# Mutating a minibinder against a RelE/StbE mRNA interferase

The starting design is a 90-residue minibinder that lays its β-strands and loops across a RelE/StbE mRNA interferase from Bacillota. Every structure and outcome here is a computational prediction, with no assay behind it.

Target: MNSGYKLIYHKEAVKYLSKQETAVQQRIAQGLIGLLSSPPVGDIRPMKGFDGLYRLRVGSNRIIFEINNKEKMIYIRAIGSRGDIYK

Starting binder: MLSREEIIKRALEANEEVLDKLGVSVSEATEKLIAQGDELAMGVVKFKNGVIAALHIIPSEDGTTAQLTILDLNDKSDDEYLETYEATIN

This is the structural model for those sequences.
Amino acid sequence: MNSGYKLIYHKEAVKYLSKQETAVQQRIAQGLIGLLSSPPVGDIRPMKGFDGLYRLRVGSNRIIFEINNKEKMIYIRAIGSRGDIYK
Amino acid sequence: MLSREEIIKRALEANEEVLDKLGVSVSEATEKLIAQGDELAMGVVKFKNGVIAALHIIPSEDGTTAQLTILDLNDKSDDEYLETYEATIN
Repeated sequence: MNSGYKLIYHKEAVKYLSKQETAVQQRIAQGLIGLLSSPPVGDIRPMKGFDGLYRLRVGSNRIIFEINNKEKMIYIRAIGSRGDIYK
Repeated sequence: MLSREEIIKRALEANEEVLDKLGVSVSEATEKLIAQGDELAMGVVKFKNGVIAALHIIPSEDGTTAQLTILDLNDKSDDEYLETYEATIN
């Protein structure tokens, strides 16, 4: 249940998003809204080898995020294309 | 559910102090973000004082609050998380 959670963005994730065309921004924004749903919706997978770290797929883009249930925060660590997100 | 325009207006009004730190007014931010003409409140706005900012507003699932993130794109500072501001919108 992610009701009442706050999305906290790393500066570089917002920079990446700001460079995308409007349609891509809107699809990513819909994915981010989905993380706040109860229950969360979207193509979400845990990151192998990292506890508490997840990946949301939105078309050709990936959102790397961490959930902190104690603070009720979701940290958006990175947004990027499939090939670039893992650099 | 409030309209996109009303969500933008209320979120920015509730966070005028944050906008003041950038030297931009609520009215200019509201007008320019609305003019981006989309269903979601995300946009890159160039203000008349030369500030270029990414604004991101997300309403809560129940429609009673909204979250605002602002990034000054001219700011070269490094490696940090942005603060997310909240507003009661209904």

Binder Gln67, Tyr81 and Leu82 follow the target strand running from Lys6 to Tyr9, while binder Leu40, Met42, Val44 and Leu71 meet the neighbouring helices. Each design mutates the template, meaning the best binder so far, and is compared with it.

## Design 1: D38N, V44F, Q67A

Binder Asp38 grazes target Thr22 and Gln26, Val44 rests on target Ser18, and Gln67 hydrogen-bonds to the backbone of target Tyr5 and Leu7 while touching Lys6. The modelled interface deteriorates sharply.

Asn38 has no lasting partner, and Phe44 spreads onto target Val14, Leu17 and Gln25. Ala67 still touches Lys6 but cannot make glutamine's hydrogen bonds, and binder Thr84 loses its bond to target Leu7. A looser hold on this strand is a plausible cause, though no mutation is isolated.

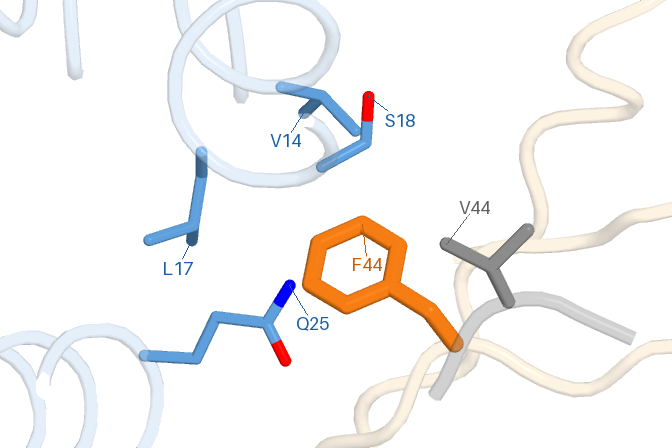
V44F beside target Val14, Leu17, Ser18 and Gln25, with the old side chain gray, the new one orange and target residues blue. Only one of the repeated predictions is pictured each time, with dashes for its possible hydrogen bonds; the text goes by what most predictions agree on, which may be fewer bonds.

## Design 2: S77E, E86K

Binder Ser77 hydrogen-bonds to target Lys11 through both backbone and side chain, and Glu86 lies against target Lys6. Here the modelled interface deteriorates.

Glu77 retains only the backbone bond. Lys86 gains a bond to the backbone of target Gly4, but puts a positive charge beside Lys6. Either the lost bond or charge repulsion could be responsible.

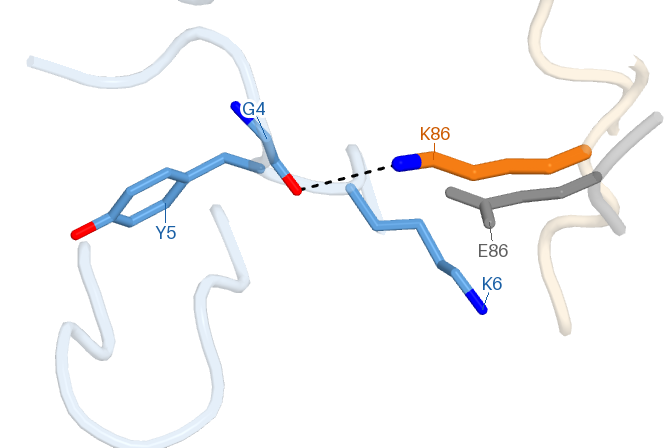
E86K with target Gly4, Tyr5 and Lys6.

## Design 3: L40E, M42Q, Q67F

Binder Leu40 touches target Gln26 and Ala29, Met42 touches target Leu17 and Gln25, and Gln67 bonds to the target strand's backbone. The modelled interface deteriorates badly, and the binder cannot be reliably placed.

Two hydrophobic side chains become polar, while a hydrogen-bonding amide becomes a bulky ring. Any of these could be mismatched to its surroundings.

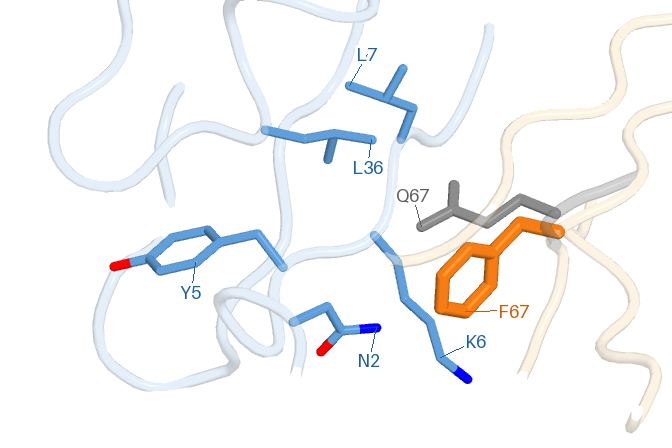
Q67F with target Asn2, Tyr5, Lys6, Leu7 and Leu36.

## Design 4: T69I

Binder Thr69, on the third strand, sits against target Tyr9. This mutation alone makes the modelled interface deteriorate severely, leaving no dependable binding geometry.

Isoleucine keeps threonine's branching but replaces its hydroxyl with a larger hydrocarbon group. The site may be too tight for that, or may need the polarity.

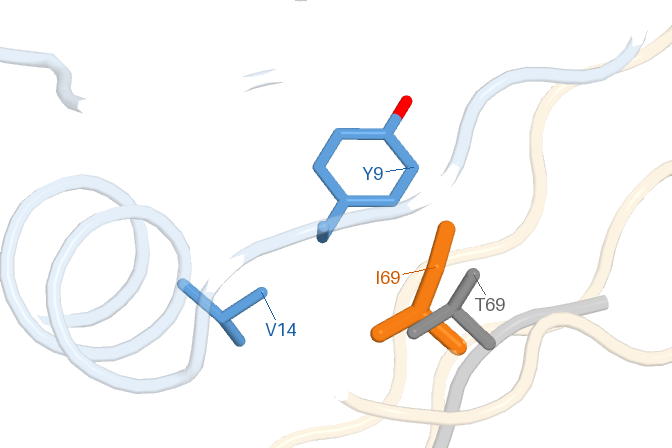
T69I beside target Tyr9 and Val14.

## Design 5: E61T, S77Y, L82F

Binder Glu61 bonds to the backbone of target Ser38, and Ser77 bonds to target Lys11. Leu82 pairs backbones with target Tyr9 and nestles against Lys11 and Val14. A large deterioration of the modelled interface follows.

The binder's placement is uncertain. Two new aromatic rings might crowd the region around target Lys11, but the shorter Thr61 could contribute too.

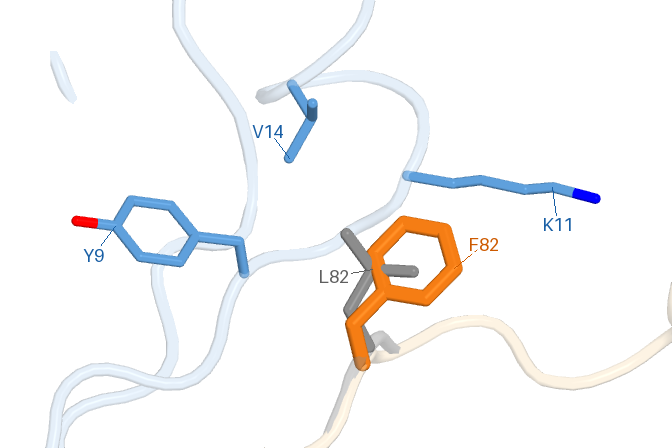
L82F with target Tyr9, Lys11 and Val14.

## Design 6: L40P

Binder Leu40 reaches from a loop to target Gln26 and Ala29. With proline there, the modelled interface deteriorates.

Pro40 lies further along the helix, against target Ala29, Gln30 and Ile33. Those contacts apparently do not compensate for losing leucine, perhaps because proline also constrains the loop.

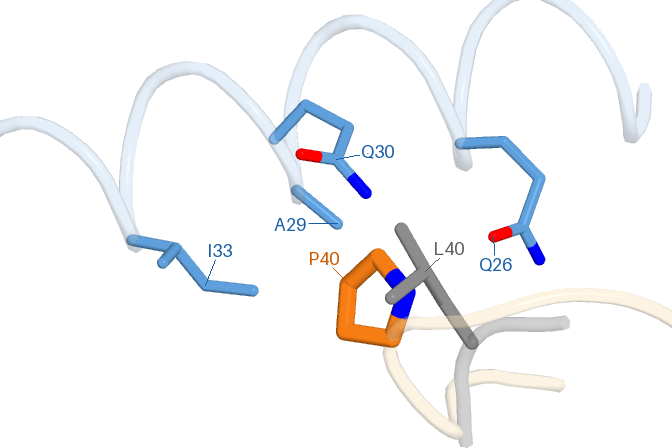
L40P with target Gln26, Ala29, Gln30 and Ile33.

## Design 7: L40F, L71P, E80D

Binder Leu40 meets target Gln26 and Ala29, Leu71 lies across target Lys11, Val14 and Lys15, and Glu80 pairs backbones with Lys11. Together these mutations make the modelled interface deteriorate.

The binder shifts, and neither Phe40 nor Pro71 keeps a stable contact. Asp80 retains the backbone bond, touches target His10 and adds a salt bridge to Lys11. The lost hydrophobic packing probably outweighs this gain, and proline generally suits a strand poorly.

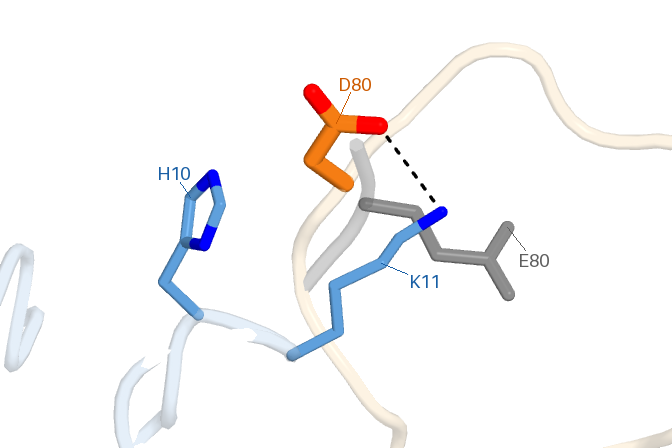
E80D with target His10 and Lys11.

## Design 8: I58V, Y81N, L82I

Binder Ile58 touches target Ile33, and Tyr81 sits among target Ile8, Tyr9, His10, Tyr75 and Arg77. Leu82 contacts target Tyr9, Lys11 and Val14. The modelled interface deteriorates greatly, with no trustworthy arrangement of the complex.

Removing the broadly connected ring at position 81 is a likely culprit, although the smaller Val58 and reshaped Ile82 cannot be cleared.

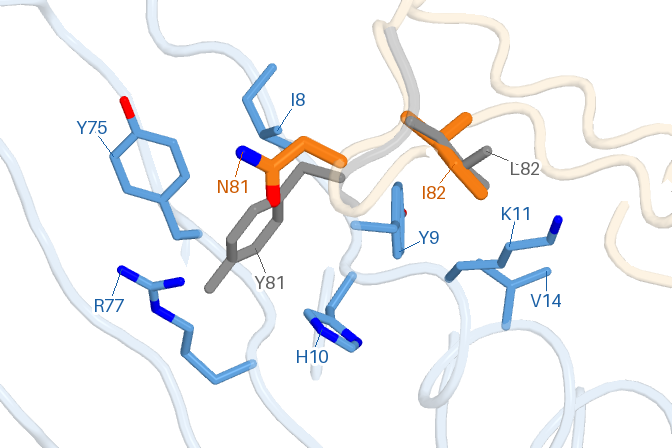
Y81N and L82I with target Ile8, Tyr9, His10, Lys11, Val14, Tyr75 and Arg77.

## Design 9: A41P, M42L, K76E

Binder Ala41 has no regular target partner, Met42 lies against target Leu17 and Gln25, and Lys76 just brushes target Lys11. The modelled interface improves, and this design becomes the template.

Pro41 touches target Gln26. Leu42 keeps methionine's partners and adds target Ala29 and a backbone hydrogen bond to Gln26. Nearby, binder Val44 reaches target Gln25 and Ile52 reaches Ser18, although Ile58 leaves target Ile33 and Gln67 leaves Lys6.

A closer fit against the helices may explain the gain. Glu76 makes no lasting contact, but it removes a positive charge near target Lys11, so the credit cannot be divided.

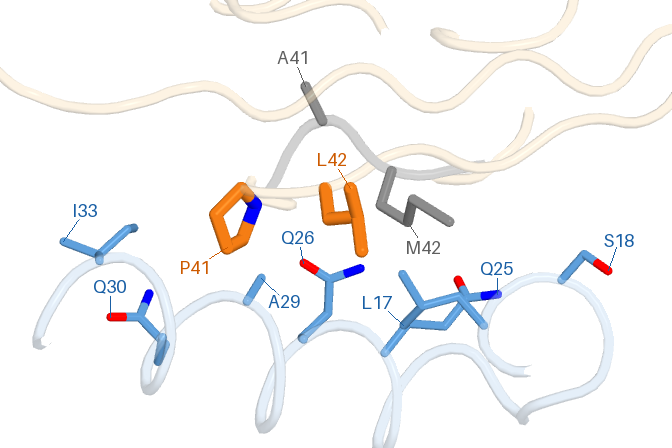
M42L and A41P with target Leu17, Ser18, Gln25, Gln26, Ala29, Gln30 and Ile33.

## Design 10: S60E, A87T

Binder Ser60 only skims target Asn2, and Ala87 has no consistent target contact. This pair improves the modelled interface and is carried into the template.

Neither new side chain holds a steady contact, though binder Gln67 regains target Lys6. The contacts do not really explain the improvement.

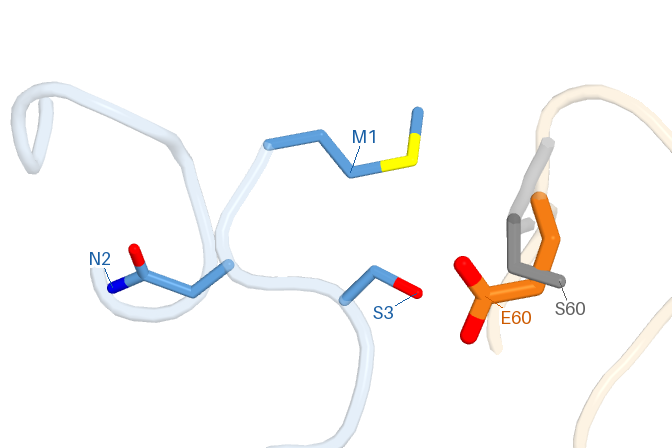
S60E near target Met1, Asn2 and Ser3.

## Design 11: K46Y, L71E

In the template, binder Lys46 touches target Ser18, and Leu71 covers target Lys11, Val14 and Lys15. The modelled interface deteriorates markedly.

Tyr46 finds no stable partner, Glu71 touches only Lys11, and binder Leu73 loses target Lys15. Glutamate might seem suited to the lysines, but no salt bridge appears. Their hydrocarbon stems and Val14 probably favor a nonpolar partner, though K46Y may share the blame.

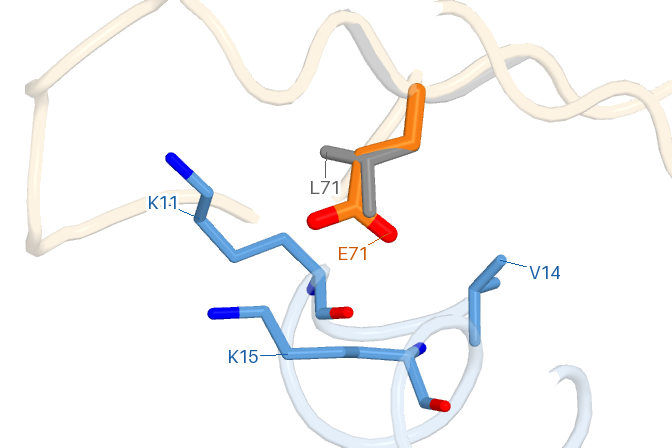
L71E with target Lys11, Val14 and Lys15.

## Design 12: L71I

Binder Leu71, again spanning target Lys11, Val14 and Lys15, is exchanged for its isomer. The result is a deterioration of the modelled interface.

Ile71 keeps both lysines but misses Val14. Proline and glutamate also lost Val14, suggesting that this position needs leucine's shape as well as its hydrophobicity.

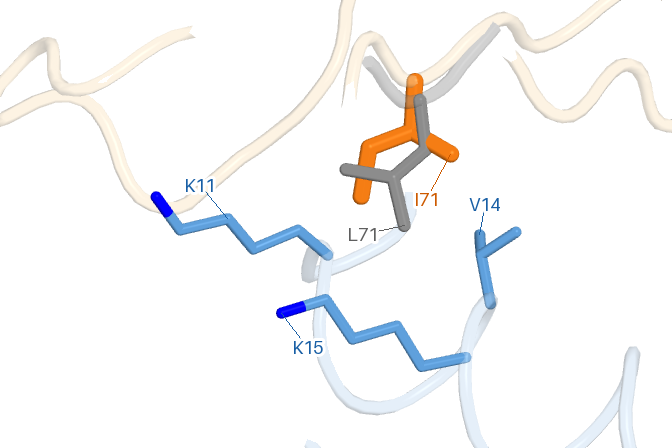
L71I with target Lys11, Val14 and Lys15.

## Design 13: Y81F

Binder Tyr81 is surrounded by target Ile8, Tyr9, His10, Tyr75 and Arg77. Without its hydroxyl, the modelled interface is essentially unchanged, and the template keeps tyrosine.

Phe81 touches all the same residues. The ring appears to do the work, consistent with the setback in the design containing Y81N.

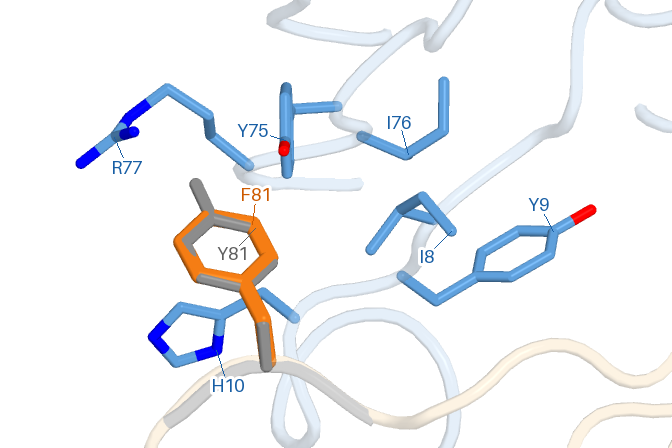
Y81F with target Ile8, Tyr9, His10, Tyr75, Ile76 and Arg77.

## Design 14: I57V, L73M

Binder Ile57 makes glancing contact with target Ile33, and Leu73 leans on target Lys15. The modelled interface holds about level, so neither mutation is adopted.

Val57 has no steady partner, Met73 maintains the Lys15 contact, and binder Val44 picks up target Leu17. These peripheral positions seem to tolerate conservative hydrophobic swaps.

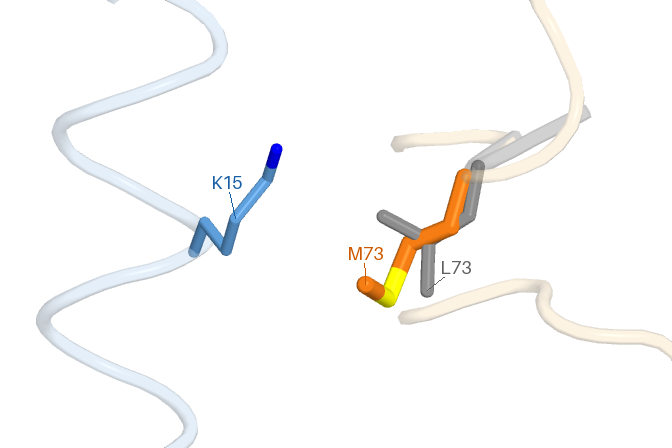
L73M beside target Lys15.

## Design 15: H56L

Binder His56, which began against target Tyr9, now sits against target Ala29, Leu32 and Ile33. Leucine here improves the modelled interface and joins the template.

Leu56 retains only Ile33, and binder Pro41 loses target Gln26, so added contacts are not the explanation. A nonpolar side chain may simply be cheaper to bury against this hydrophobic patch than histidine's polar ring.

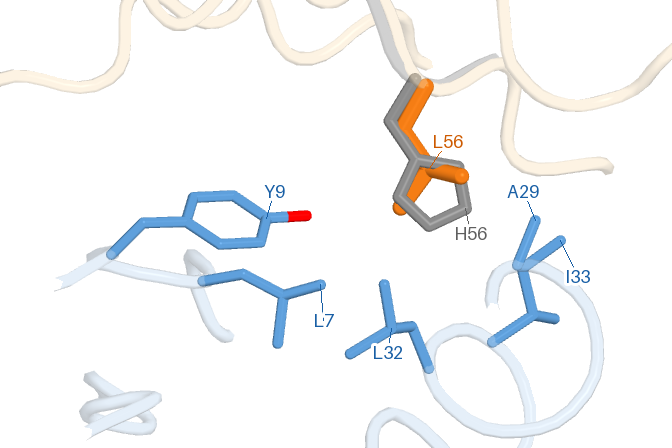
H56L with target Leu7, Tyr9, Ala29, Leu32 and Ile33.

## Design 16: L82D

Binder Leu82 pairs backbones with target Tyr9 while its side chain meets Lys11 and Val14. The modelled interface deteriorates drastically, and no convincing docking remains.

Aspartate probably pays heavily for burying a charge beside Val14, despite the nearby lysine. The designs containing phenylalanine or isoleucine here also fared badly, hinting that shape matters too, although both carried other mutations.

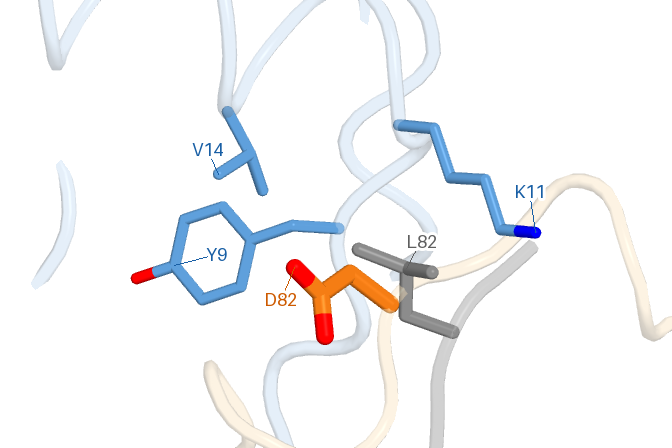
L82D with target Tyr9, Lys11 and Val14.

## The final binder and what the target wants

The best overall is design 15, which carries A41P, M42L, H56L, S60E, K76E and A87T. Its modelled interface is confidently predicted and greatly improved over the start.

Final binder: MLSREEIIKRALEANEEVLDKLGVSVSEATEKLIAQGDELPLGVVKFKNGVIAALLIIPEEDGTTAQLTILDLNDESDDEYLETYETTIN

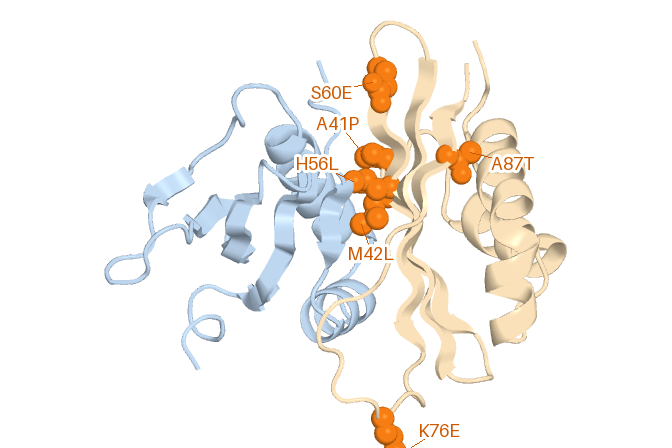
The final complex, with the target pale blue, the binder pale orange and side chains that differ from the start shown as orange spheres.

The predictions favor a binder that hydrogen-bonds along the target's strand and covers the adjacent helices with well-fitted hydrophobic side chains. Along the strand, that means binder Gln67 and Thr84 bonding to the target backbone, a small Thr69 against target Tyr9, and an aromatic ring, tyrosine or phenylalanine, at binder position 81.

On the helices, they favor binder Leu71 and Leu82 around target Val14, Leu40 beside target Gln26, and Leu56 against target Ile33. Binder Leu42 also fits well against target Leu17, Gln25 and Ala29, though it was only tried alongside other mutations.

The predictions argue against acidic residues at binder positions 71 and 82, however inviting the target lysines look. They also disfavor isoleucine at 69 or 71, proline at 40 and, less certainly, removing the amide at 67 or the ring at 81.